# Nanobody contacts on the putative N-acetyltransferase YycN

## The covered surface

The target is the putative N-acetyltransferase YycN from Acidithiobacillus. The nanobody covers a mixed patch of it. An apolar strand (Leu95, Met96, Ile97) runs into a loop at Glu98 and Pro99, followed by Ala100 and Phe101. Beside these lie a helix carrying Tyr17, Ser20, Phe21, Ala24 and His28, and a more polar edge with Gln102, Asn134, Lys136 and Ser137. All structures and binding outcomes described here came from a prediction model, not from experiments.

Target sequence: MIDPIHKISYVAMPAEYISSFTAALIKHHSTQLRQAMNCSEEMAQLITMQQIQELQKKKHEPSHQYLVAAQWQRDIIGGAWYYAPPKQVAILQWLMIEPAFQGQGHGKRLLAHVIAQSCSAESVGLALHVFIANHKSVSLYEGMGFSDVGKEMYLTW

Starting nanobody sequence: QVQLVETGGGLVQAGGSLRLSCVASGGSSDWTPVGWFRQAPGKERDFVAGIGYFTDNTYYQDSVKGRFTISRDNAKNTVYLQMNSLKPEDTAVYYCKAAKPGPGGPGDFIDVWGRGTLVTVSS

A model of the two together, with the target as the first chain:
Amino acid sequence: MIDPIHKISYVAMPAEYISSFTAALIKHHSTQLRQAMNCSEEMAQLITMQQIQELQKKKHEPSHQYLVAAQWQRDIIGGAWYYAPPKQVAILQWLMIEPAFQGQGHGKRLLAHVIAQSCSAESVGLALHVFIANHKSVSLYEGMGFSDVGKEMYLTW
Amino acid sequence: QVQLVETGGGLVQAGGSLRLSCVASGGSSDWTPVGWFRQAPGKERDFVAGIGYFTDNTYYQDSVKGRFTISRDNAKNTVYLQMNSLKPEDTAVYYCKAAKPGPGGPGDFIDVWGRGTLVTVSS
């Protein structure tokens, strides 16, 4: 068994990984949207591009934006992008663990790290988005104390 | 349905070499082989080597670093594990893992395991 706890550290995302992490975020998100919305590849890409434009606006306004890497031994195996302003609810923008390392609790521990860092930054909570078809992740988040606050609903033609 | 088939296991003397292969076939084209794990008798399945889905980085457990090399042929949807300088403690059933993006939120992946191939290293 891997002993993941004392082999994992959380560091600022090294500059050389930012482009590849961002590209992976884009590719993964478009695939998830297509699957979750049962929509065309074109529509999923359009929605993804709109969301990328919003993320790029936040790059120009970097206050309270954090890009943290999960480091297993000396290797980056994933990361999270979150916004944690004081006196507001923090937002988990994205969290990814390389699939070779999934099923070992690394994602839950990275999320717990984001929660702790957001609390230390004096944010008053943490919000995230999860597609309702992902019953496993919904169950994980509920077990960590997250609650639903609303639904995003689509009608397409 | 996606199927993972490992080949290349067998009996080898300490210091020898083996090359494992794992082919992902069937199912959707989104399935990607991502790594190798092993399970010795009475122990839990343990990570050996991986290839990044996002970054194409290679990852190795410390005990195999420098002796094992993982590689992937995307055209054949195949992952390989070259095992050199084998030791008796490398004896285990070796499993291939593949993954694809799941339908959920951040970082969701679905995975599948191969049936395993036995590697026995004698002294």
């Amino acid at each position: 068994m891997i002993d993941p706890i004392h082999k994992i550290s959380y560091v600022a995302m090294p500059a050389e990984y930012i482009s590849s992490f961002t590209a992976a975020l884009i590719k993964h998100h478009s695939t998830q949207l297509r699957q979750a919305m049962n929509c065309s590849e074109e529509m999923a890409q359009l929605i993804t591009m709109q969301q990328i434009q919003e993320l790029q606006k936040k790059k120009h306004e970097p206050s309270h934006q954090y890009l943290v890497a999960a480091q297993w031994q000396r290797d980056i195996i994933g990361g999270a992008w979150y916004y944690a302003p004081p006196k507001q609810v923090a937002i988990l923008q994205w969290l990814m663990i390389e699939p070779a390392f999934q099923g070992q609790g690394h994602g839950k521990r990275l999320l717990a790290h984001v929660i702790a860092q957001s609390c230390s930054a004096e944010s008053v909570g943490l919000a995230l988005h999860v597609f309702i078809a992902n019953h496993k992740s919904v169950s994980l988040y509920e077990g960590m104390g997250f609650s639903d606050v609303g639904k995003e609903m689509y009608l397409t033609w | 349905q996606v199927q993972l088939v490992e080949t290349g296991g067998g009996l080898v003397q300490a210091g020898g070499s083996l090359r494992l292969s794992c082919v992902a076939s069937g199912g959707s084209s989104d399935w990607t082989p991502v790594g190798w794990f092993r399970q010795a008798p009475g122990k839990e399945r343990d990570f050996v080597a991986g290839i990044g889905y996002f970054t194409d980085n290679t990852y190795y457990q410390d005990s195999v670093k420098g002796r094992f090399t993982i590689s992937r042929d995307n055209a054949k949807n195949t992952v390989y594990l070259q095992m050199n300088s084998l030791k008796p403690e490398d004896t285990a059933v070796y499993y291939c893992k593949a993954a694809k993006p799941g339908p959920g939120g951040p970082g969701d992946f679905i995975d599948v395991w191969g049936r395993g191939t036995l590697v026995t290293v004698s002294s």

Numbering is sequential along each chain, not a standard antibody scheme. In the starting model, the binder's CDR2 residues Tyr53, Phe54 and Thr55 met Glu98 and its neighbors, Tyr59 reached Asp75 to Ile77, and CDR3 crossed the helix and strand. This design was the first reference.

## The CDR3 loop over the helix and strand

The first candidate changed glycine 104 to threonine. Gly104 made a backbone hydrogen bond to the target's Gln32. The substitution was predicted to diminish binding, and the reference stayed. Thr104 could not be placed with confidence, so the contacts do not explain the loss.

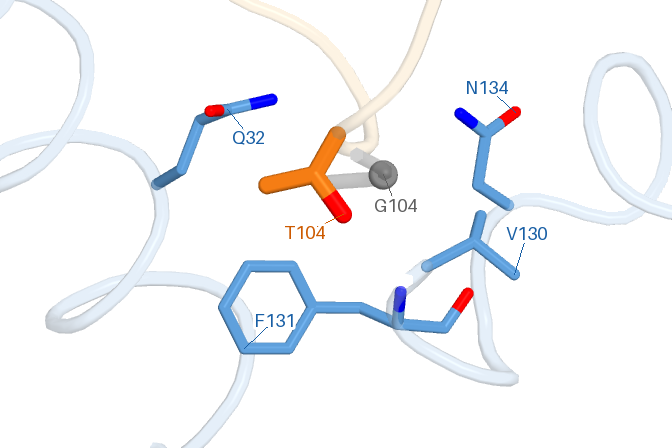
Glycine 104 to threonine laid onto the earlier pose, old side chain gray, new one orange, and target residues Gln32, Val130, Phe131 and Asn134 blue. In every panel, a dashed line is a polar contact in that particular model; the discussion ignores those that don't recur across predictions.

Next came proline 103 to tyrosine. Pro103 had only light contact with the target's Gln35, Phe131, Ala133 and Asn134. Predicted binding stayed about level, and the reference was kept. Tyr103 rested against Gln35, and the binder's Thr55 gained contact with Glu98. The larger side chain probably added little because it found only one close partner.

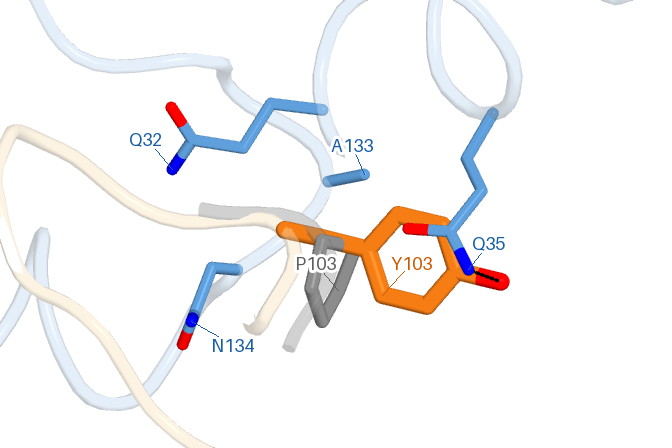
Proline 103 to tyrosine near target residues Gln32, Gln35, Ala133 and Asn134.

Another candidate replaced proline 106, which lay against the target's Trp94 and Leu95, with phenylalanine. The model saw no real change in binding, so the reference stood. Phe106 kept both partners and added Leu92, while Tyr53 and Thr55 also gained contacts. Why these extra contacts brought no benefit is not clear from the model.

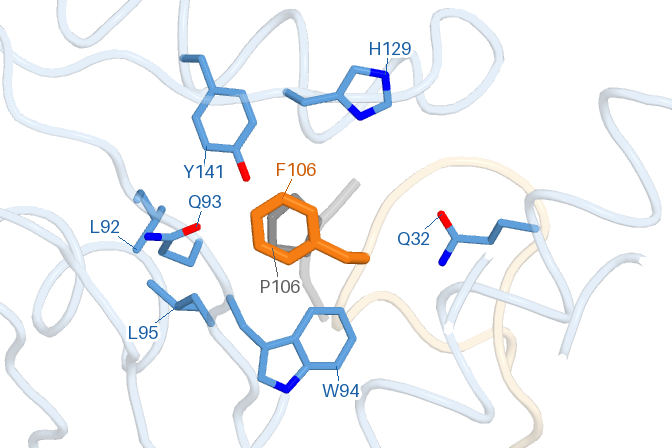
Proline 106 to phenylalanine near target residues Gln32, Leu92, Gln93, Trp94, Leu95, His129 and Tyr141.

The same proline was then changed to methionine, again from the reference in which Pro106 touched Trp94 and Leu95. Binding was predicted to be about the same, and the reference was retained. Met106 had only slight contact with Leu92, Leu95 and Tyr141. New contacts elsewhere, including a hydrogen bond from Asp108 to Ser137, may have made up for this.

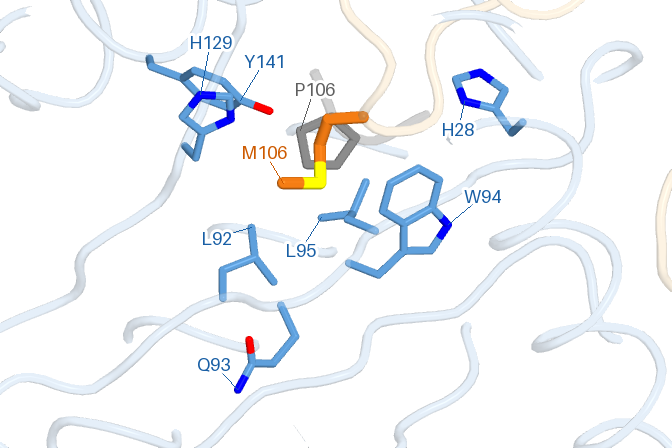
Proline 106 to methionine near target residues His28, Leu92, Gln93, Trp94, Leu95, His129 and Tyr141.

## CDR2 beside Glu98 and Pro99

Here two substitutions were made together: glycine 50 to asparagine and tyrosine 53 to arginine. Gly50 sat lightly near the target's Ala100, while Tyr53 touched Pro99 and made a backbone hydrogen bond to Glu98. The pair was predicted to diminish binding greatly, and the reference was unchanged. Neither new residue had a confident position. Crowding at 50 or a misplaced charge at 53 could be responsible, but this candidate cannot separate them.

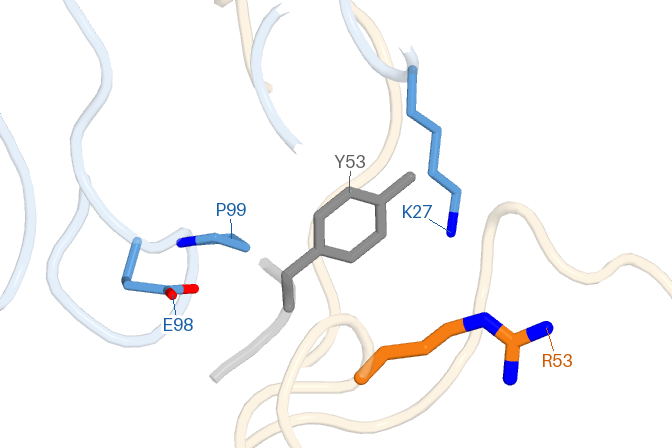
Tyrosine 53 to arginine laid onto the earlier pose, near target residues Lys27, Glu98 and Pro99.

## CDR3 near Gln32 and Asn134

Glycine 102, in light contact with the target's Gln32 and Gln35, became serine. Predicted binding held about steady, and the reference remained. Ser102 formed a backbone hydrogen bond to Gln32 and another hydrogen bond to Asn134, but Pro106 lost its contact with Leu95. The polar gain may have been offset by that apolar loss.

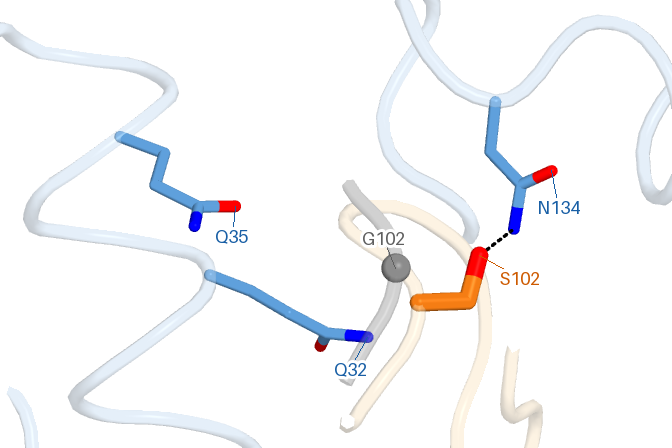
Glycine 102 to serine near target residues Gln32, Gln35 and Asn134.

## CDR2 and CDR3 changed together

The next candidate combined phenylalanine 54 to isoleucine with glycine 105 to serine. Phe54 touched Ala24, Met96 and Glu98 and made a backbone hydrogen bond to Glu98; Gly105 had only loose contacts, among them His28 and Asn134. Together they were predicted to boost binding, and this candidate became the reference. Ile54 kept those contacts and added Phe21, Ser105 made a backbone hydrogen bond to Tyr141, and Asn57 met Tyr17. A compact apolar side chain probably suits the pocket around position 54, though the pair leaves each share unknown.

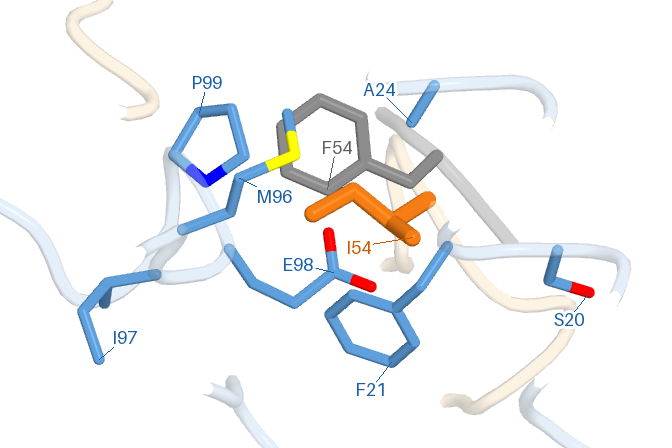
Phenylalanine 54 to isoleucine near target residues Ser20, Phe21, Ala24, Met96, Ile97, Glu98 and Pro99.

Two CDR3 substitutions followed: proline 101 to glutamate and phenylalanine 109 to serine. Pro101 lay against the target's His28 and Thr31, and Phe109 against His28, Met96, Pro99 and Gln102. The pair was predicted to boost binding and became the new reference. Glu101 formed a salt bridge with Lys27, Ser109 kept contact with Gln102, and the whole pose shifted. Opposite charges at 101 and Lys27 offer one likely reason, but the shift and the pairing prevent firm credit.

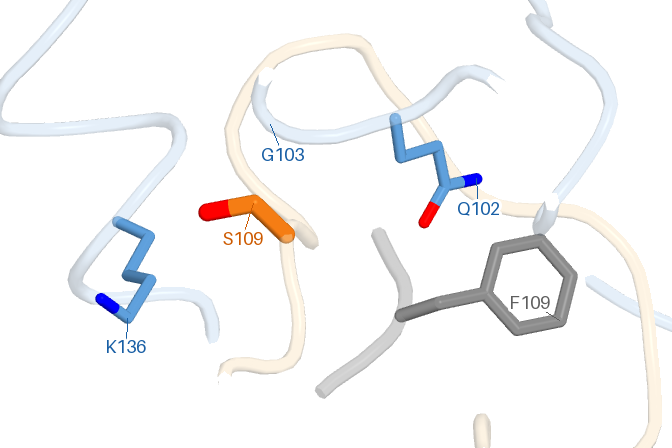
Phenylalanine 109 to serine, with the old binder laid onto the new pose, near target residues Gln102, Gly103 and Lys136.

A further pair was isoleucine 54 to asparagine and proline 106 to phenylalanine. In the shifted pose, Ile54 touched Phe21, Ala24 and Glu98, while Pro106 met Leu95, Gly107, Leu140 and Tyr141. Binding was predicted to diminish greatly, so the reference stayed. Asn54 came only loosely near Ser20 and Ala23, Phe106 kept Leu95 and Tyr141, and Thr55 lost its hydrogen bonds to Glu98. A polar side chain at the apolar site around 54 is the likelier cause, since phenylalanine at 106 had been neutral alone, albeit in the earlier pose.

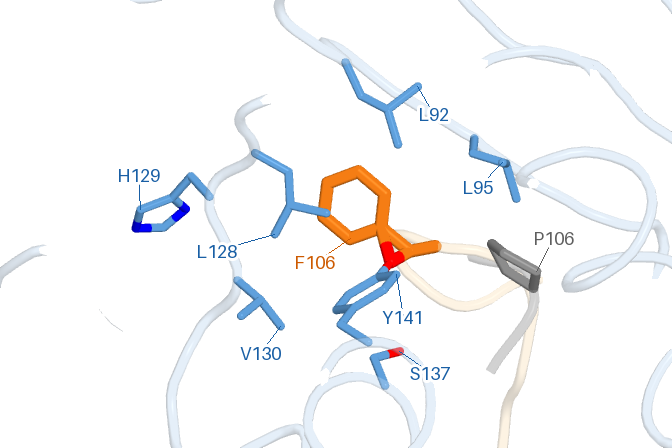
Proline 106 to phenylalanine, with the old binder laid onto the new pose, near target residues Leu92, Leu95, Leu128, His129, Val130, Ser137 and Tyr141.

## The CDR3 backbone along Ile97

Glycine 104 now shared backbone-to-backbone hydrogen bonding with the target's Ile97, and the next candidate changed it to asparagine. Predicted binding was about equal, and the reference was kept. Asn104 touched His28 but lost the bond to Ile97, and Ser105 lost hydrogen bonds to Asn134 and Ser137. The contacts do not show why these losses cost so little.

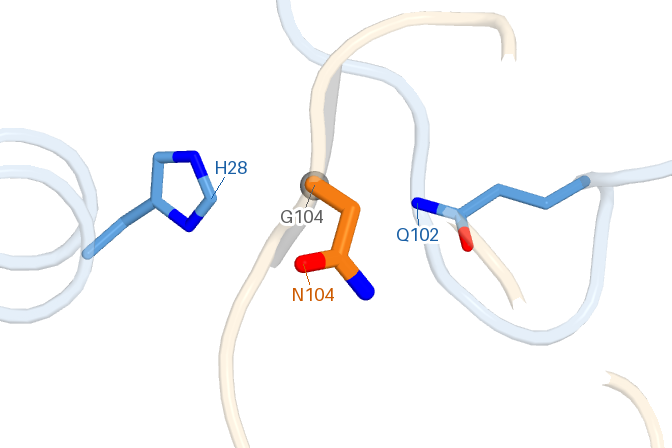
Glycine 104 to asparagine near target residues His28 and Gln102.

## CDR2 at Pro99 and Ala100

Tyrosine 53 was changed to leucine. The tyrosine made a hydrogen bond to the target's Lys27, a backbone hydrogen bond to Glu98 and contact with Pro99. This single substitution was predicted to boost binding, and it became the reference. Leu53 gave up Lys27 but kept Glu98 and Pro99, while Thr55 gained contact with Phe21. A smaller, apolar side chain probably fits better beside Pro99.

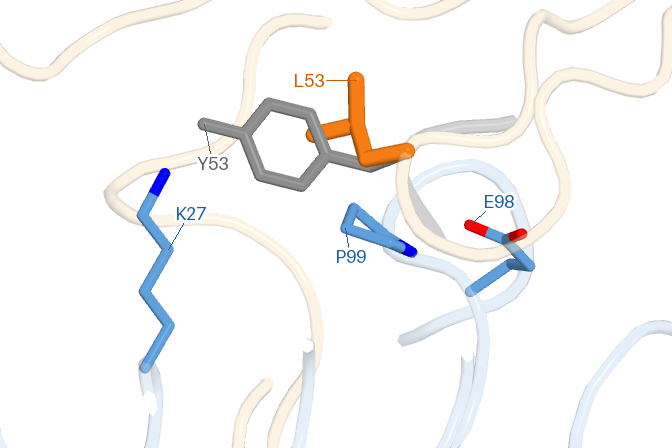
Tyrosine 53 to leucine near target residues Lys27, Glu98 and Pro99.

Glycine 50, still only lightly near Ala100, was then changed to tyrosine. Binding was predicted to diminish greatly, and the reference stayed. Tyr50 had no confident position. The likely reason is size: a bulky side chain seems to have no room here.

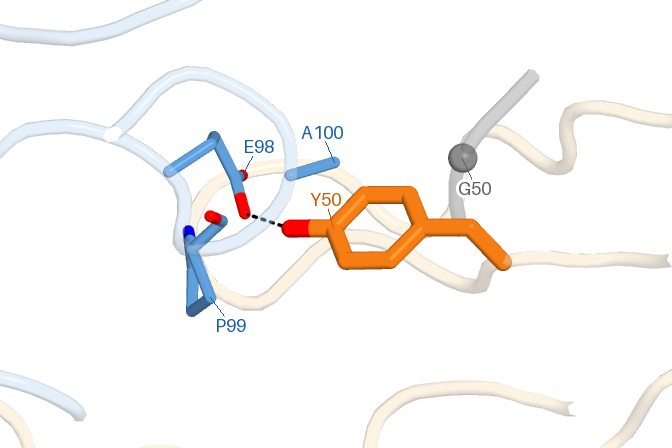
Glycine 50 to tyrosine near target residues Glu98, Pro99 and Ala100.

## CDR3 from Ala24 to Lys136

This candidate joined proline 103 to alanine with serine 109 to threonine. Pro103 touched the target's Ala24 and Met96 and made a backbone hydrogen bond to His28; Ser109 made one to Lys136. Predicted binding barely moved, and the reference held. Ala103 kept only light contacts and Thr109 moved against Gln102, while Gly104 and Ser105 gained backbone hydrogen bonds to Gln102. Those gains may have balanced the losses.

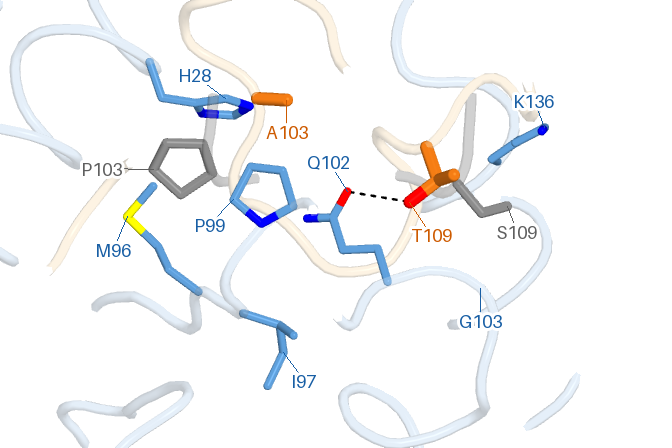
Proline 103 to alanine and serine 109 to threonine near target residues His28, Met96, Ile97, Pro99, Gln102, Gly103 and Lys136.

## CDR2 between Phe21 and Pro99

Leucine 53 to tyrosine was paired with isoleucine 54 to phenylalanine. Leu53 held Glu98 through its backbone and touched Pro99; Ile54 also held Glu98 that way and touched Ser20, Phe21, Ala24 and Glu98. The pair was predicted to diminish binding, leaving the reference in place. Tyr53 kept its partners, and Phe54 reached Met96 and Gly78 but lost Phe21, as did Thr55. The larger aromatic side chains probably fit less well, though the share of each is unresolved.

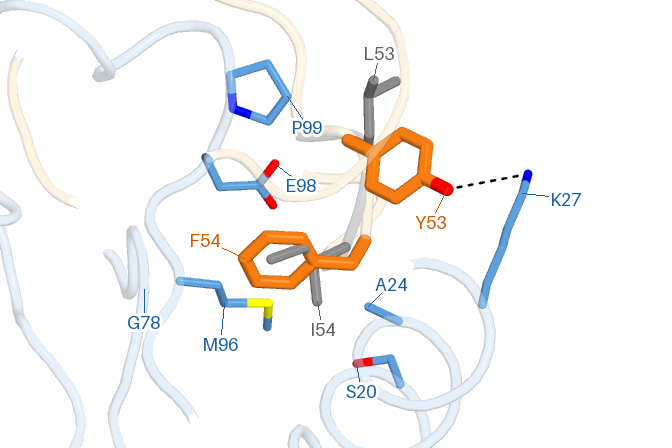
Leucine 53 to tyrosine and isoleucine 54 to phenylalanine near target residues Ser20, Ala24, Lys27, Gly78, Met96, Glu98 and Pro99.

Isoleucine 54, with the same contacts as before, was next changed to aspartate together with glycine 102 to alanine, where Gly102 lay lightly near Pro99 and Gln102. Binding was predicted to diminish greatly, and the reference stayed. Asp54 formed a salt bridge with Lys27 and Ala102 touched Lys27, but Leu53 lost its backbone bond to Glu98, and Thr55 lost Tyr17 and Phe21. The charge at 54 probably cost more apolar contact than the salt bridge returned, although the pair does not prove it.

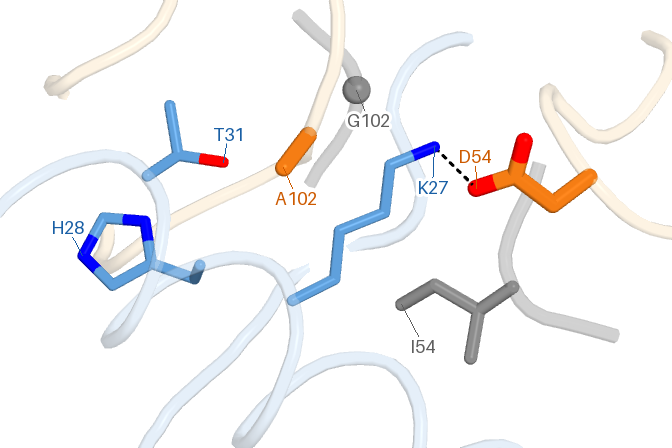
Isoleucine 54 to aspartate and glycine 102 to alanine, with the old binder laid onto the new pose, near target residues Lys27, His28 and Thr31.

Alanine at 102 also appeared beside leucine 53 to isoleucine. Leu53 still held Glu98 and Pro99, and Gly102 still had light contacts. The model rated binding about the same, so the reference was not replaced. Ile53 kept both of leucine's contacts, and Ala102 again touched Lys27. The similar size and apolar character of leucine and isoleucine probably explain the small effect at 53.

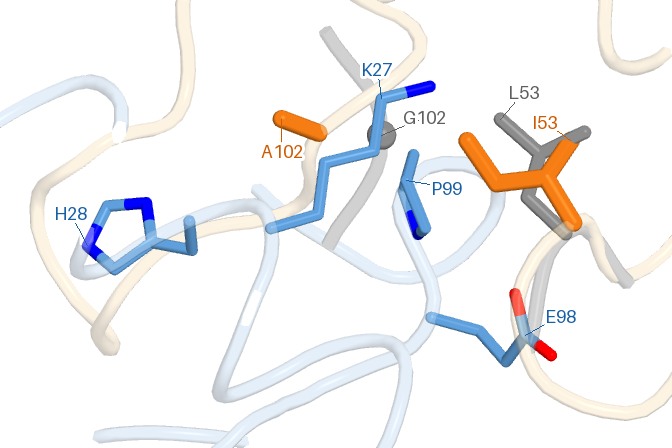
Leucine 53 to isoleucine and glycine 102 to alanine near target residues Lys27, His28, Glu98 and Pro99.

## The overall best and what this target wants

The best design was the reference carrying leucine 53, isoleucine 54, glutamate 101, serine 105 and serine 109. Its predicted binding was far better than that of the starting design.

Final nanobody sequence: QVQLVETGGGLVQAGGSLRLSCVASGGSSDWTPVGWFRQAPGKERDFVAGIGLITDNTYYQDSVKGRFTISRDNAKNTVYLQMNSLKPEDTAVYYCKAAKEGPGSPGDSIDVWGRGTLVTVSS

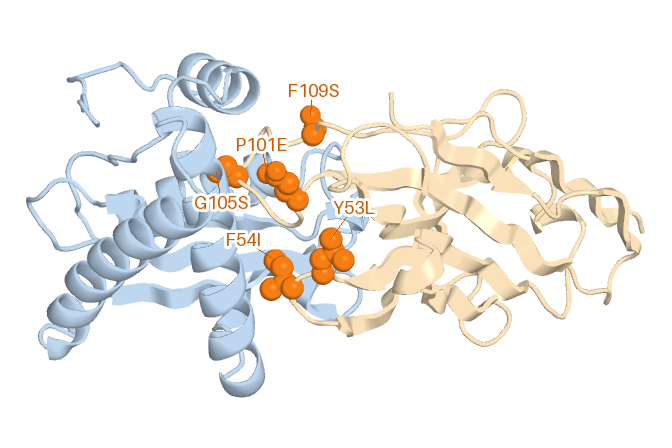
The whole final complex, target pale blue and binder pale orange, with side chains that differ from the start shown as orange spheres.

The predictions favor a compact, apolar CDR2 tip. Leucine or isoleucine suits position 53 beside Pro99, and isoleucine suits 54 among Ser20, Phe21 and Ala24. Asparagine and aspartate at 54 appeared only in pairs, but both pairs fared far worse, so polar or charged residues there are best avoided. Glycine 50 should stay small: tyrosine alone was strongly unfavorable, as was a pair containing asparagine. Thr55, which hydrogen bonds to Glu98, and Tyr59, which reaches Asp75 to Ile77, complete this side but were never varied.

In CDR3, Lys97 hydrogen bonds to the backbone around Pro99 to Gln102, and Asp108 to Asn134 and Ser137; these too were untested. Positions 102, 103 and 106 tolerated several changes with little predicted effect. Glycine is the safer choice at 104, where threonine did worse and asparagine about equally, in different poses. Glutamate 101 and serine 109 helped as a pair, and serine 105 alongside isoleucine 54, so their separate worth remains open.